# Reshaping a nanobody against an AraC family regulator

The surface this nanobody covers is a short helix, together with the strand before it and the loop after it. It offers small alanines, an aromatic ring and a scattering of charges, and it belongs to an AraC family transcriptional regulator from Candidatus Methanomassiliicoccus intestinalis.

Target: MKELTDDEKYNAIVNRNKKYDGVFWFCAKASECYCMPSCKARTPMRQNIRYFDTQVEAQAAGYRPCKRCRPDKFISNPDKKWY

Starting nanobody: QVQLVESGGGLVQAGGSLRLSCAVSGRIRYILGNGWFRQAPGKEREFVAGISVSGGPLYVADSAKGRFTISRDNAKNSVYLQMDSLKPEDTALYYCAAFISTKGSLLRRDNGKLYWGQGTQVTVSS

The two are predicted to dock like this:
Amino acid sequence: MKELTDDEKYNAIVNRNKKYDGVFWFCAKASECYCMPSCKARTPMRQNIRYFDTQVEAQAAGYRPCKRCRPDKFISNPDKKWY
Amino acid sequence: QVQLVESGGGLVQAGGSLRLSCAVSGRIRYILGNGWFRQAPGKEREFVAGISVSGGPLYVADSAKGRFTISRDNAKNSVYLQMDSLKPEDTALYYCAAFISTKGSLLRRDNGKLYWGQGTQVTVSS
Repeated sequence: MKELTDDEKYNAIVNRNKKYDGVFWFCAKASECYCMPSCKARTPMRQNIRYFDTQVEAQAAGYRPCKRCRPDKFISNPDKKWY
Repeated sequence: QVQLVESGGGLVQAGGSLRLSCAVSGRIRYILGNGWFRQAPGKEREFVAGISVSGGPLYVADSAKGRFTISRDNAKNSVYLQMDSLKPEDTALYYCAAFISTKGSLLRRDNGKLYWGQGTQVTVSS
């Protein structure tokens, strides 16, 4: 299976690409929340981004779901195979 | 090799309290955060509470808000879940999780790896 590179993840965030919602999650260094790539919030500096491959990882790290992009309410396309 | 061992589960009557503990041991580079999850028979595993290594951000699921408290002891590499006002619906196998840096530092560019314990059973009788 082909995994996304850090460059691909960063570009998805910069472009707010909805294609990657439910594929990975991220947070900023000083953030209290985690987001999906399409989030309208300001893009963090690349060096301050932490990526999560699953929502469970973000939750286990203590981050709450972002109020703007609501990753906790996102319904993944069931035809996507991403585990 | 990292190991997580949960303890503190058991049988308790509704309205009672339990405190779960999770000890993290082995080749620990740096813990980024810890979480508690639970799974009842025939149901999917669900998030209960999480806490960052900094102790600043923490999050408790709506079903447990006001009743459960998550905390950490950094000196012991341990995380705790204080469960008060327990209900029969809280009956489940409770799992501890740790999100640990793959590079042994707090570098935000580095993805961590998620580790799980074997679970501790909590049974709440009416």

Numbering runs sequentially along each chain, not by an antibody scheme. All structures and outcomes here are computed, so every verdict on binding is a prediction and none is a measurement. Each step is compared with the template, the best design up to that point.

## F99->L and G112->L

Both replacements lie in CDR3, where F99 rests on the target's F52 and E57 and G112 makes no lasting contact. The pair ranks higher and becomes the template. L99 keeps both partners, while L112 grazes the target's R50, Y51, F52 and E57. Two leucines may cover this patch better than one ring, though neither can be credited alone.

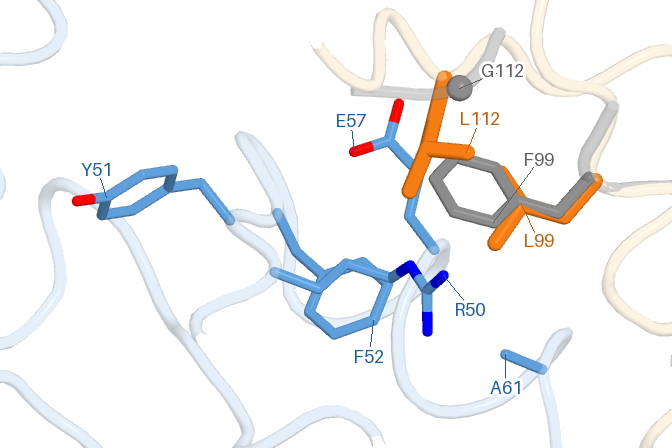
F99->L and G112->L beside target R50, Y51, F52 and E57, with old side chains gray, new ones orange and target residues blue. Each close-up shows one of several predicted models, with close polar atoms joined by dashes; the text goes by what most predictions agree on, which may be fewer bonds.

## G33->L and P57->T

G33 in CDR1 brushes the target's A60 and A61, and P57 in CDR2 leans on its E32. This variant ranks far lower, with no reliable pose. Leucine may not fit where glycine approaches the helix, but losing the proline could also matter.

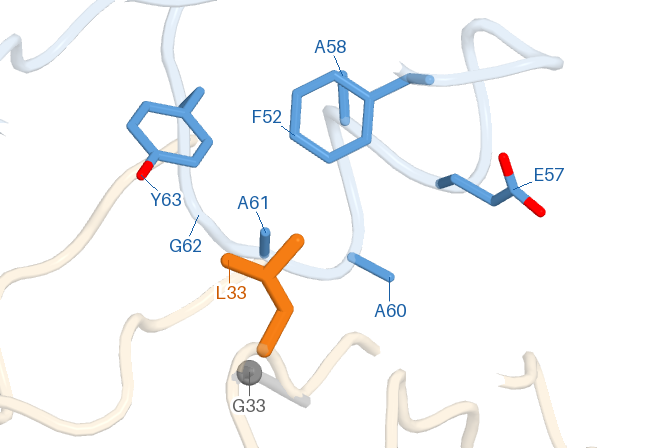
G33->L near target A60 and A61, laid onto the template's pose.

## L58->M and Y59->G

In CDR2, L58 only skims the target's G62 and R64, whereas Y59 lies against R64 and P65. Replacing both is expected to hurt badly, and the model finds no convincing placement. My suspicion falls on the glycine, which removes a broad packing surface.

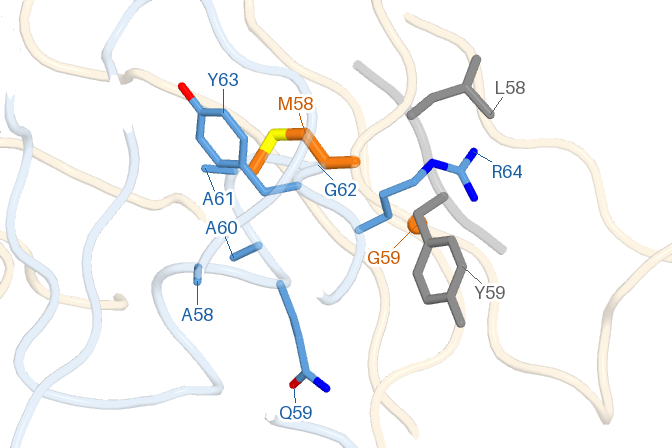
L58->M and Y59->G near target G62, Y63 and R64, laid onto the template's pose.

## L58->S

Now L58, with its light touch on target G62 and R64, changes alone. The design ranks higher, and serine is carried forward. S58 still grazes G62, and the neighboring P57 now packs there too. A smaller side chain may let CDR2 settle closer.

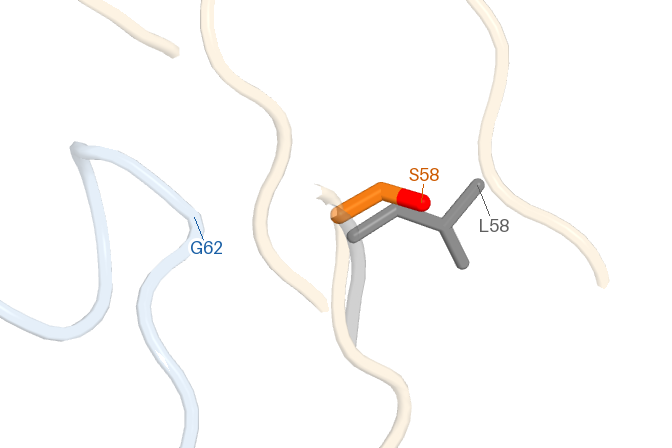
L58->S beside target G62.

## P57->R and D110->E

P57 now sits against the target's E32, G62 and Y63, while D110 in CDR3 forms a salt bridge with its R50. Together the replacements are expected to help, and both enter the template. R57 retains the packing and adds a hydrogen bond to Y63, something proline's side chain cannot do. E110 keeps the bridge, and the binder's R109 gains a backbone hydrogen bond to target D6. Either loop could supply the gain.

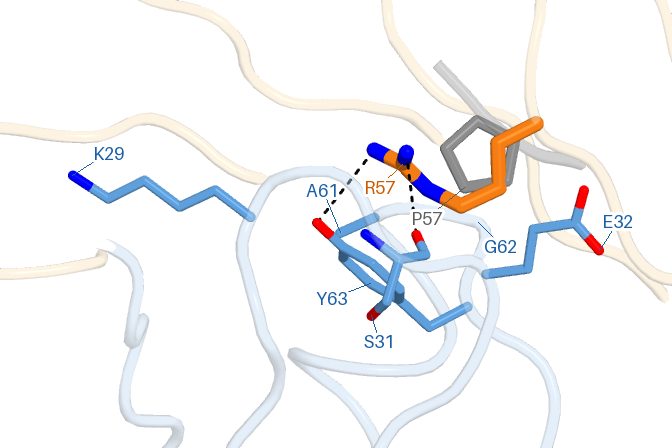
P57->R among target E32, A61, G62 and Y63.

## L99->Y and R109->Y

In CDR3, L99 packs against target E57, and R109 holds that bond to D6. With two tyrosines the design ranks far lower. Y99 reaches target F52 and hydrogen-bonds to E57, but the binder's L112 loses F52, and Y109 merely grazes target R50. The new bond apparently cannot make up for disturbing the loop.

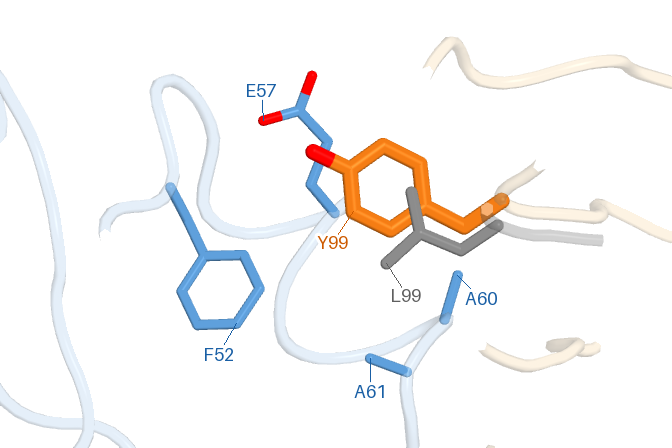
L99->Y beside target F52, E57, A60 and A61.

## I51->T

I51 of CDR2 makes only glancing contact with the target's A60, A61 and G62. Threonine here is expected to hurt and is dropped. It touches the same residues, yet the binder's R109 loses its bond to target D6. Local contacts do not explain this; isoleucine may support the nanobody's own fold.

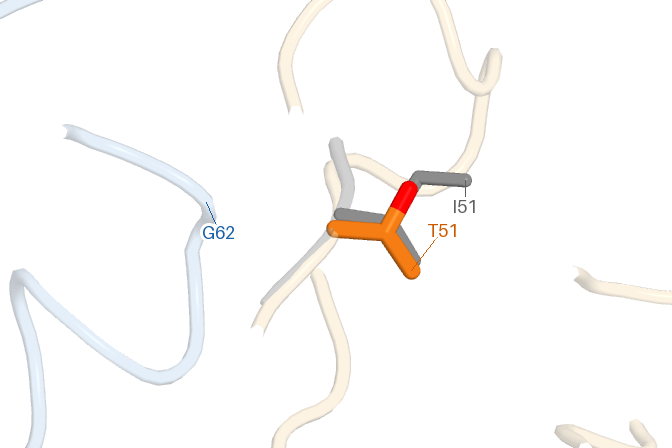
I51->T next to target G62.

## N34->D and L112->E

N34 in CDR1 hydrogen-bonds to target A60, backbone to backbone, and L112 rests on target F52. The doubly acidic variant ranks far lower. D34 preserves the backbone bond, while E112 pairs with target R50. That arginine loses the binder's E110 and L32 and gains a like-charged neighbor in R109, whose bond to target D6 disappears. The new salt bridge seems to displace a better arrangement.

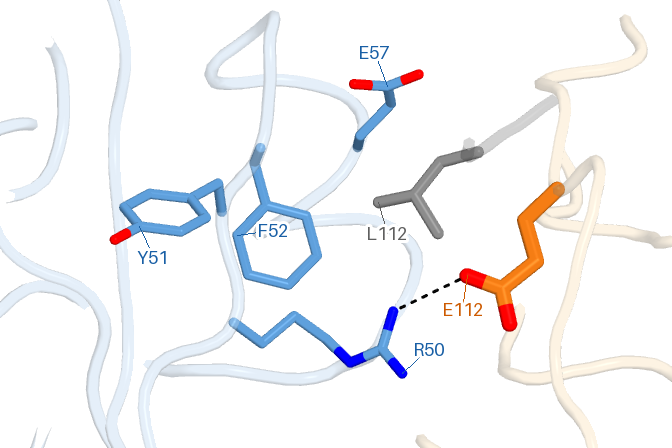
L112->E beside target R50, F52 and E57.

## S52->E and R108->I

S52 in CDR2 lightly touches target A61 and G62. R108 in CDR3 forms salt bridges with the target's E3 and D53, despite the nearby K9. The change is expected to hurt severely, and no dependable pose emerges. Isoleucine cannot pair with those acids, and glutamate may crowd the end of the helix.

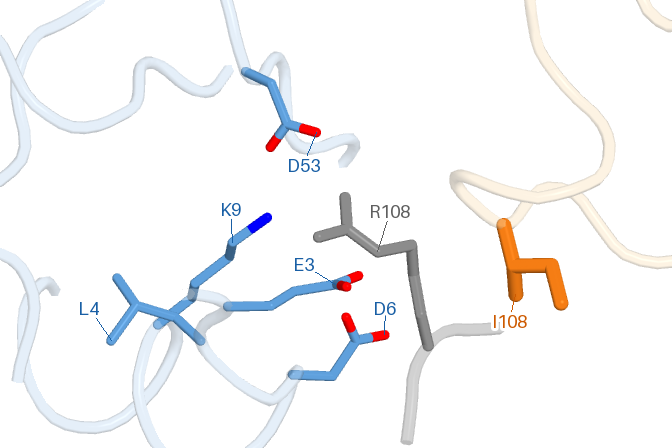
R108->I near target E3, K9 and D53, laid onto the template's pose.

## G33->K and R57->Y

G33 lies close to target A60 and A61, while R57 packs on the target's E32, G62 and Y63 and bonds to the last. The result ranks far lower. The nanobody docks differently, with K33 on target V56 and W82 and Y57 just reaching Q59. Bulk at position 33 is again suspect, though arginine's contacts are lost too.

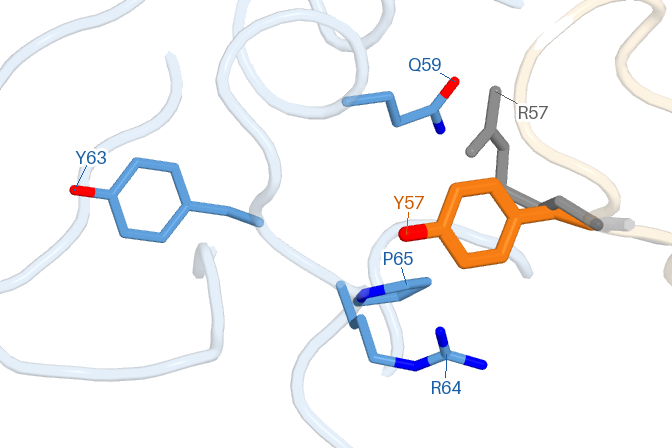
R57->Y near target Q59, Y63, R64 and P65, with the old binder laid onto the new pose.

## S52->L and L99->M

These replacements take the binder's S52, at the edge of target A61 and G62, and its L99, against target E57. The pair ranks far lower and cannot be placed with confidence. Both larger residues at position 52, charged and nonpolar, have now gone this way. That suggests limited room, although neither was tested alone.

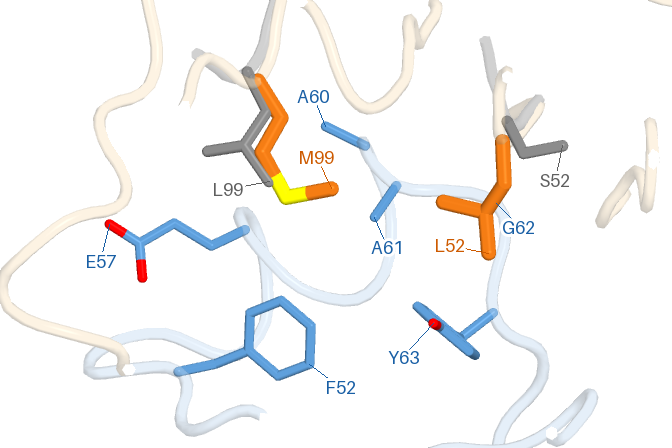
S52->L and L99->M near target F52, E57, A61 and G62, laid onto the template's pose.

## E110->P

Proline replaces the CDR3 glutamate that pairs with target R50. This is expected to hurt. P110 finds no stable partner, the binder's L32 leaves R50, and its R109 lets go of target D6. Both the missing charge and a constrained backbone probably contribute.

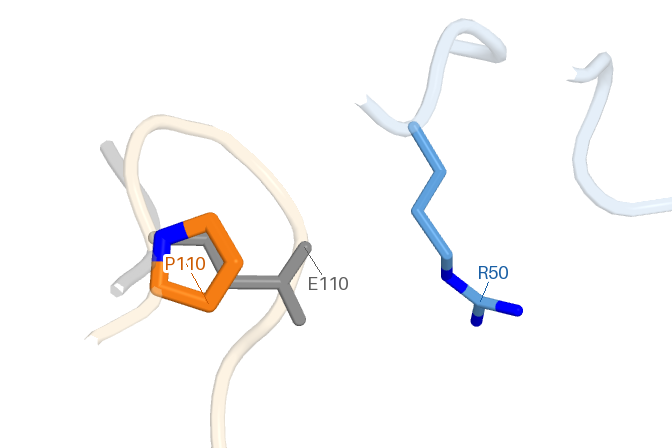
E110->P near target R50.

## L32->M

L32 in CDR1 lies against target R50. Methionine ranks about level with it, so the template keeps leucine. M32 makes the same contact, and the binder's L114 picks up target E57. Either nonpolar chain seems adequate beside the arginine.

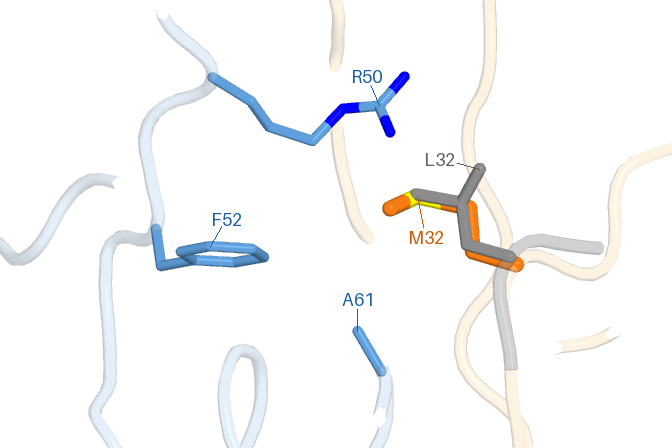
L32->M beside target R50, F52 and A61.

## N34->T and E110->Y

N34 supplies the backbone bond to target A60, and E110 the bridge to target R50. The combination ranks lower. T34 keeps its bond, but Y110 makes no lasting contact. The binder's L32 and L99 gain some packing, while its R109 loses target D6 and its L112 loses F52. As with proline, removing the acid is the likelier cause.

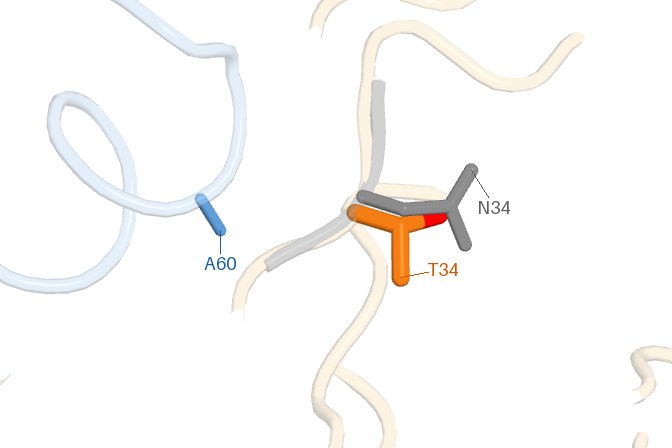
N34->T beside target A60.

## G33->E and L107->F

G33 skims target A60 and A61, while L107 in CDR3 packs on the target's T5 and shares a backbone hydrogen bond with D6. These replacements are expected to hurt greatly. The pose changes: E33 moves to the target's T54, Q55 and V56, and F107 to its I75. Nonpolar, basic and acidic residues at position 33 have all accompanied a lost or altered pose. That points to size, though each had a companion replacement.

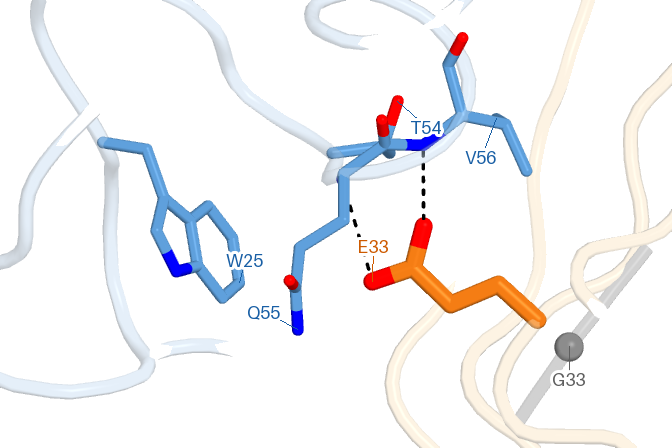
G33->E near target T54, Q55 and V56, with the old binder laid onto the new pose.

## Y30->G and L114->F

Y30 in CDR1 has no regular partner on the target, and L114 in CDR3 rests on target V56. This design ranks higher and becomes the template. G30 stays out of contact, while F114 spreads over the target's V56, E57 and A60. The binder's W116 gives up V56, and its Y59 gains target Q59. Broader coverage of the helix is the plausible reason, but an indirect effect of the glycine remains possible.

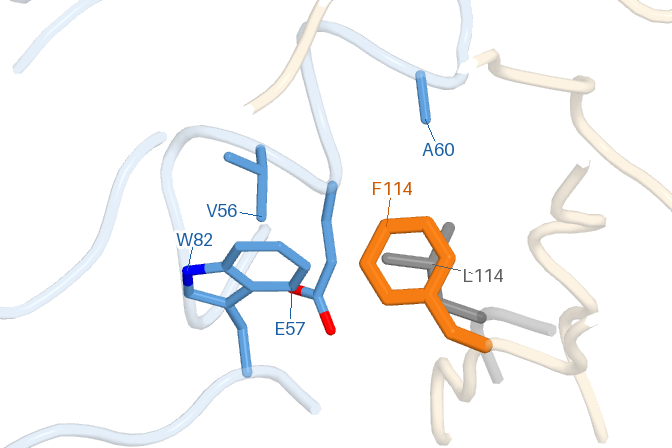
L114->F against target V56, E57 and A60, with W82 also drawn.

## The final design

The best design carries Y30->G, P57->R, L58->S, F99->L, D110->E, G112->L and L114->F. It ranks far higher than the start, with a confidently predicted interface.

Final nanobody: QVQLVESGGGLVQAGGSLRLSCAVSGRIRGILGNGWFRQAPGKEREFVAGISVSGGRSYVADSAKGRFTISRDNAKNSVYLQMDSLKPEDTALYYCAALISTKGSLLRRENLKFYWGQGTQVTVSS

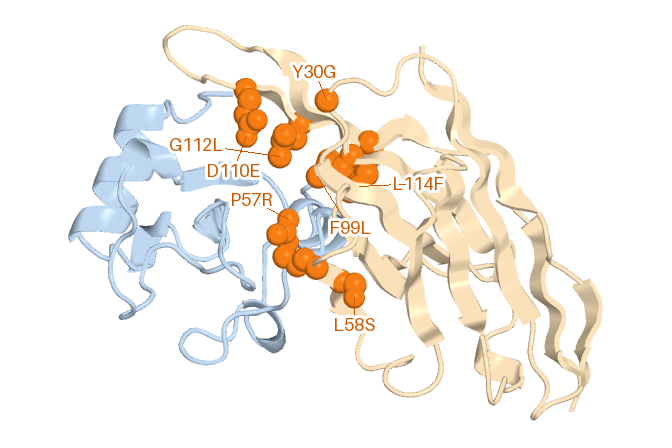
The final complex, target pale blue and binder pale orange, with side chains that differ from the start as orange spheres.

## What this target wants

The predictions favor nonpolar cover for the target's F52, V56, E57 and A60, supplied by the binder's L99, L112 and F114. Framework residues F37, R45 and W116 extend the packing to target W82 and Y83. On the loop after the helix, the favored CDR2 has a hydrogen-bonding arginine at 57, a small serine at 58 and a tyrosine at 59 against target R64 and P65.

Among polar contacts, the models prefer an acid at binder position 110 for target R50, with leucine or methionine at 32 alongside. They also favor keeping the binder's R108 opposite target E3, and the backbone bonds from N34 to target A60 and from L107 and R109 to target D6.

They argue against enlarging the binder's G33 or S52, adding a competing acid at 112, placing tyrosines at 99 and 109, or trading I51 for threonine. Apart from the last, these cautions rest on paired replacements and are correspondingly less certain.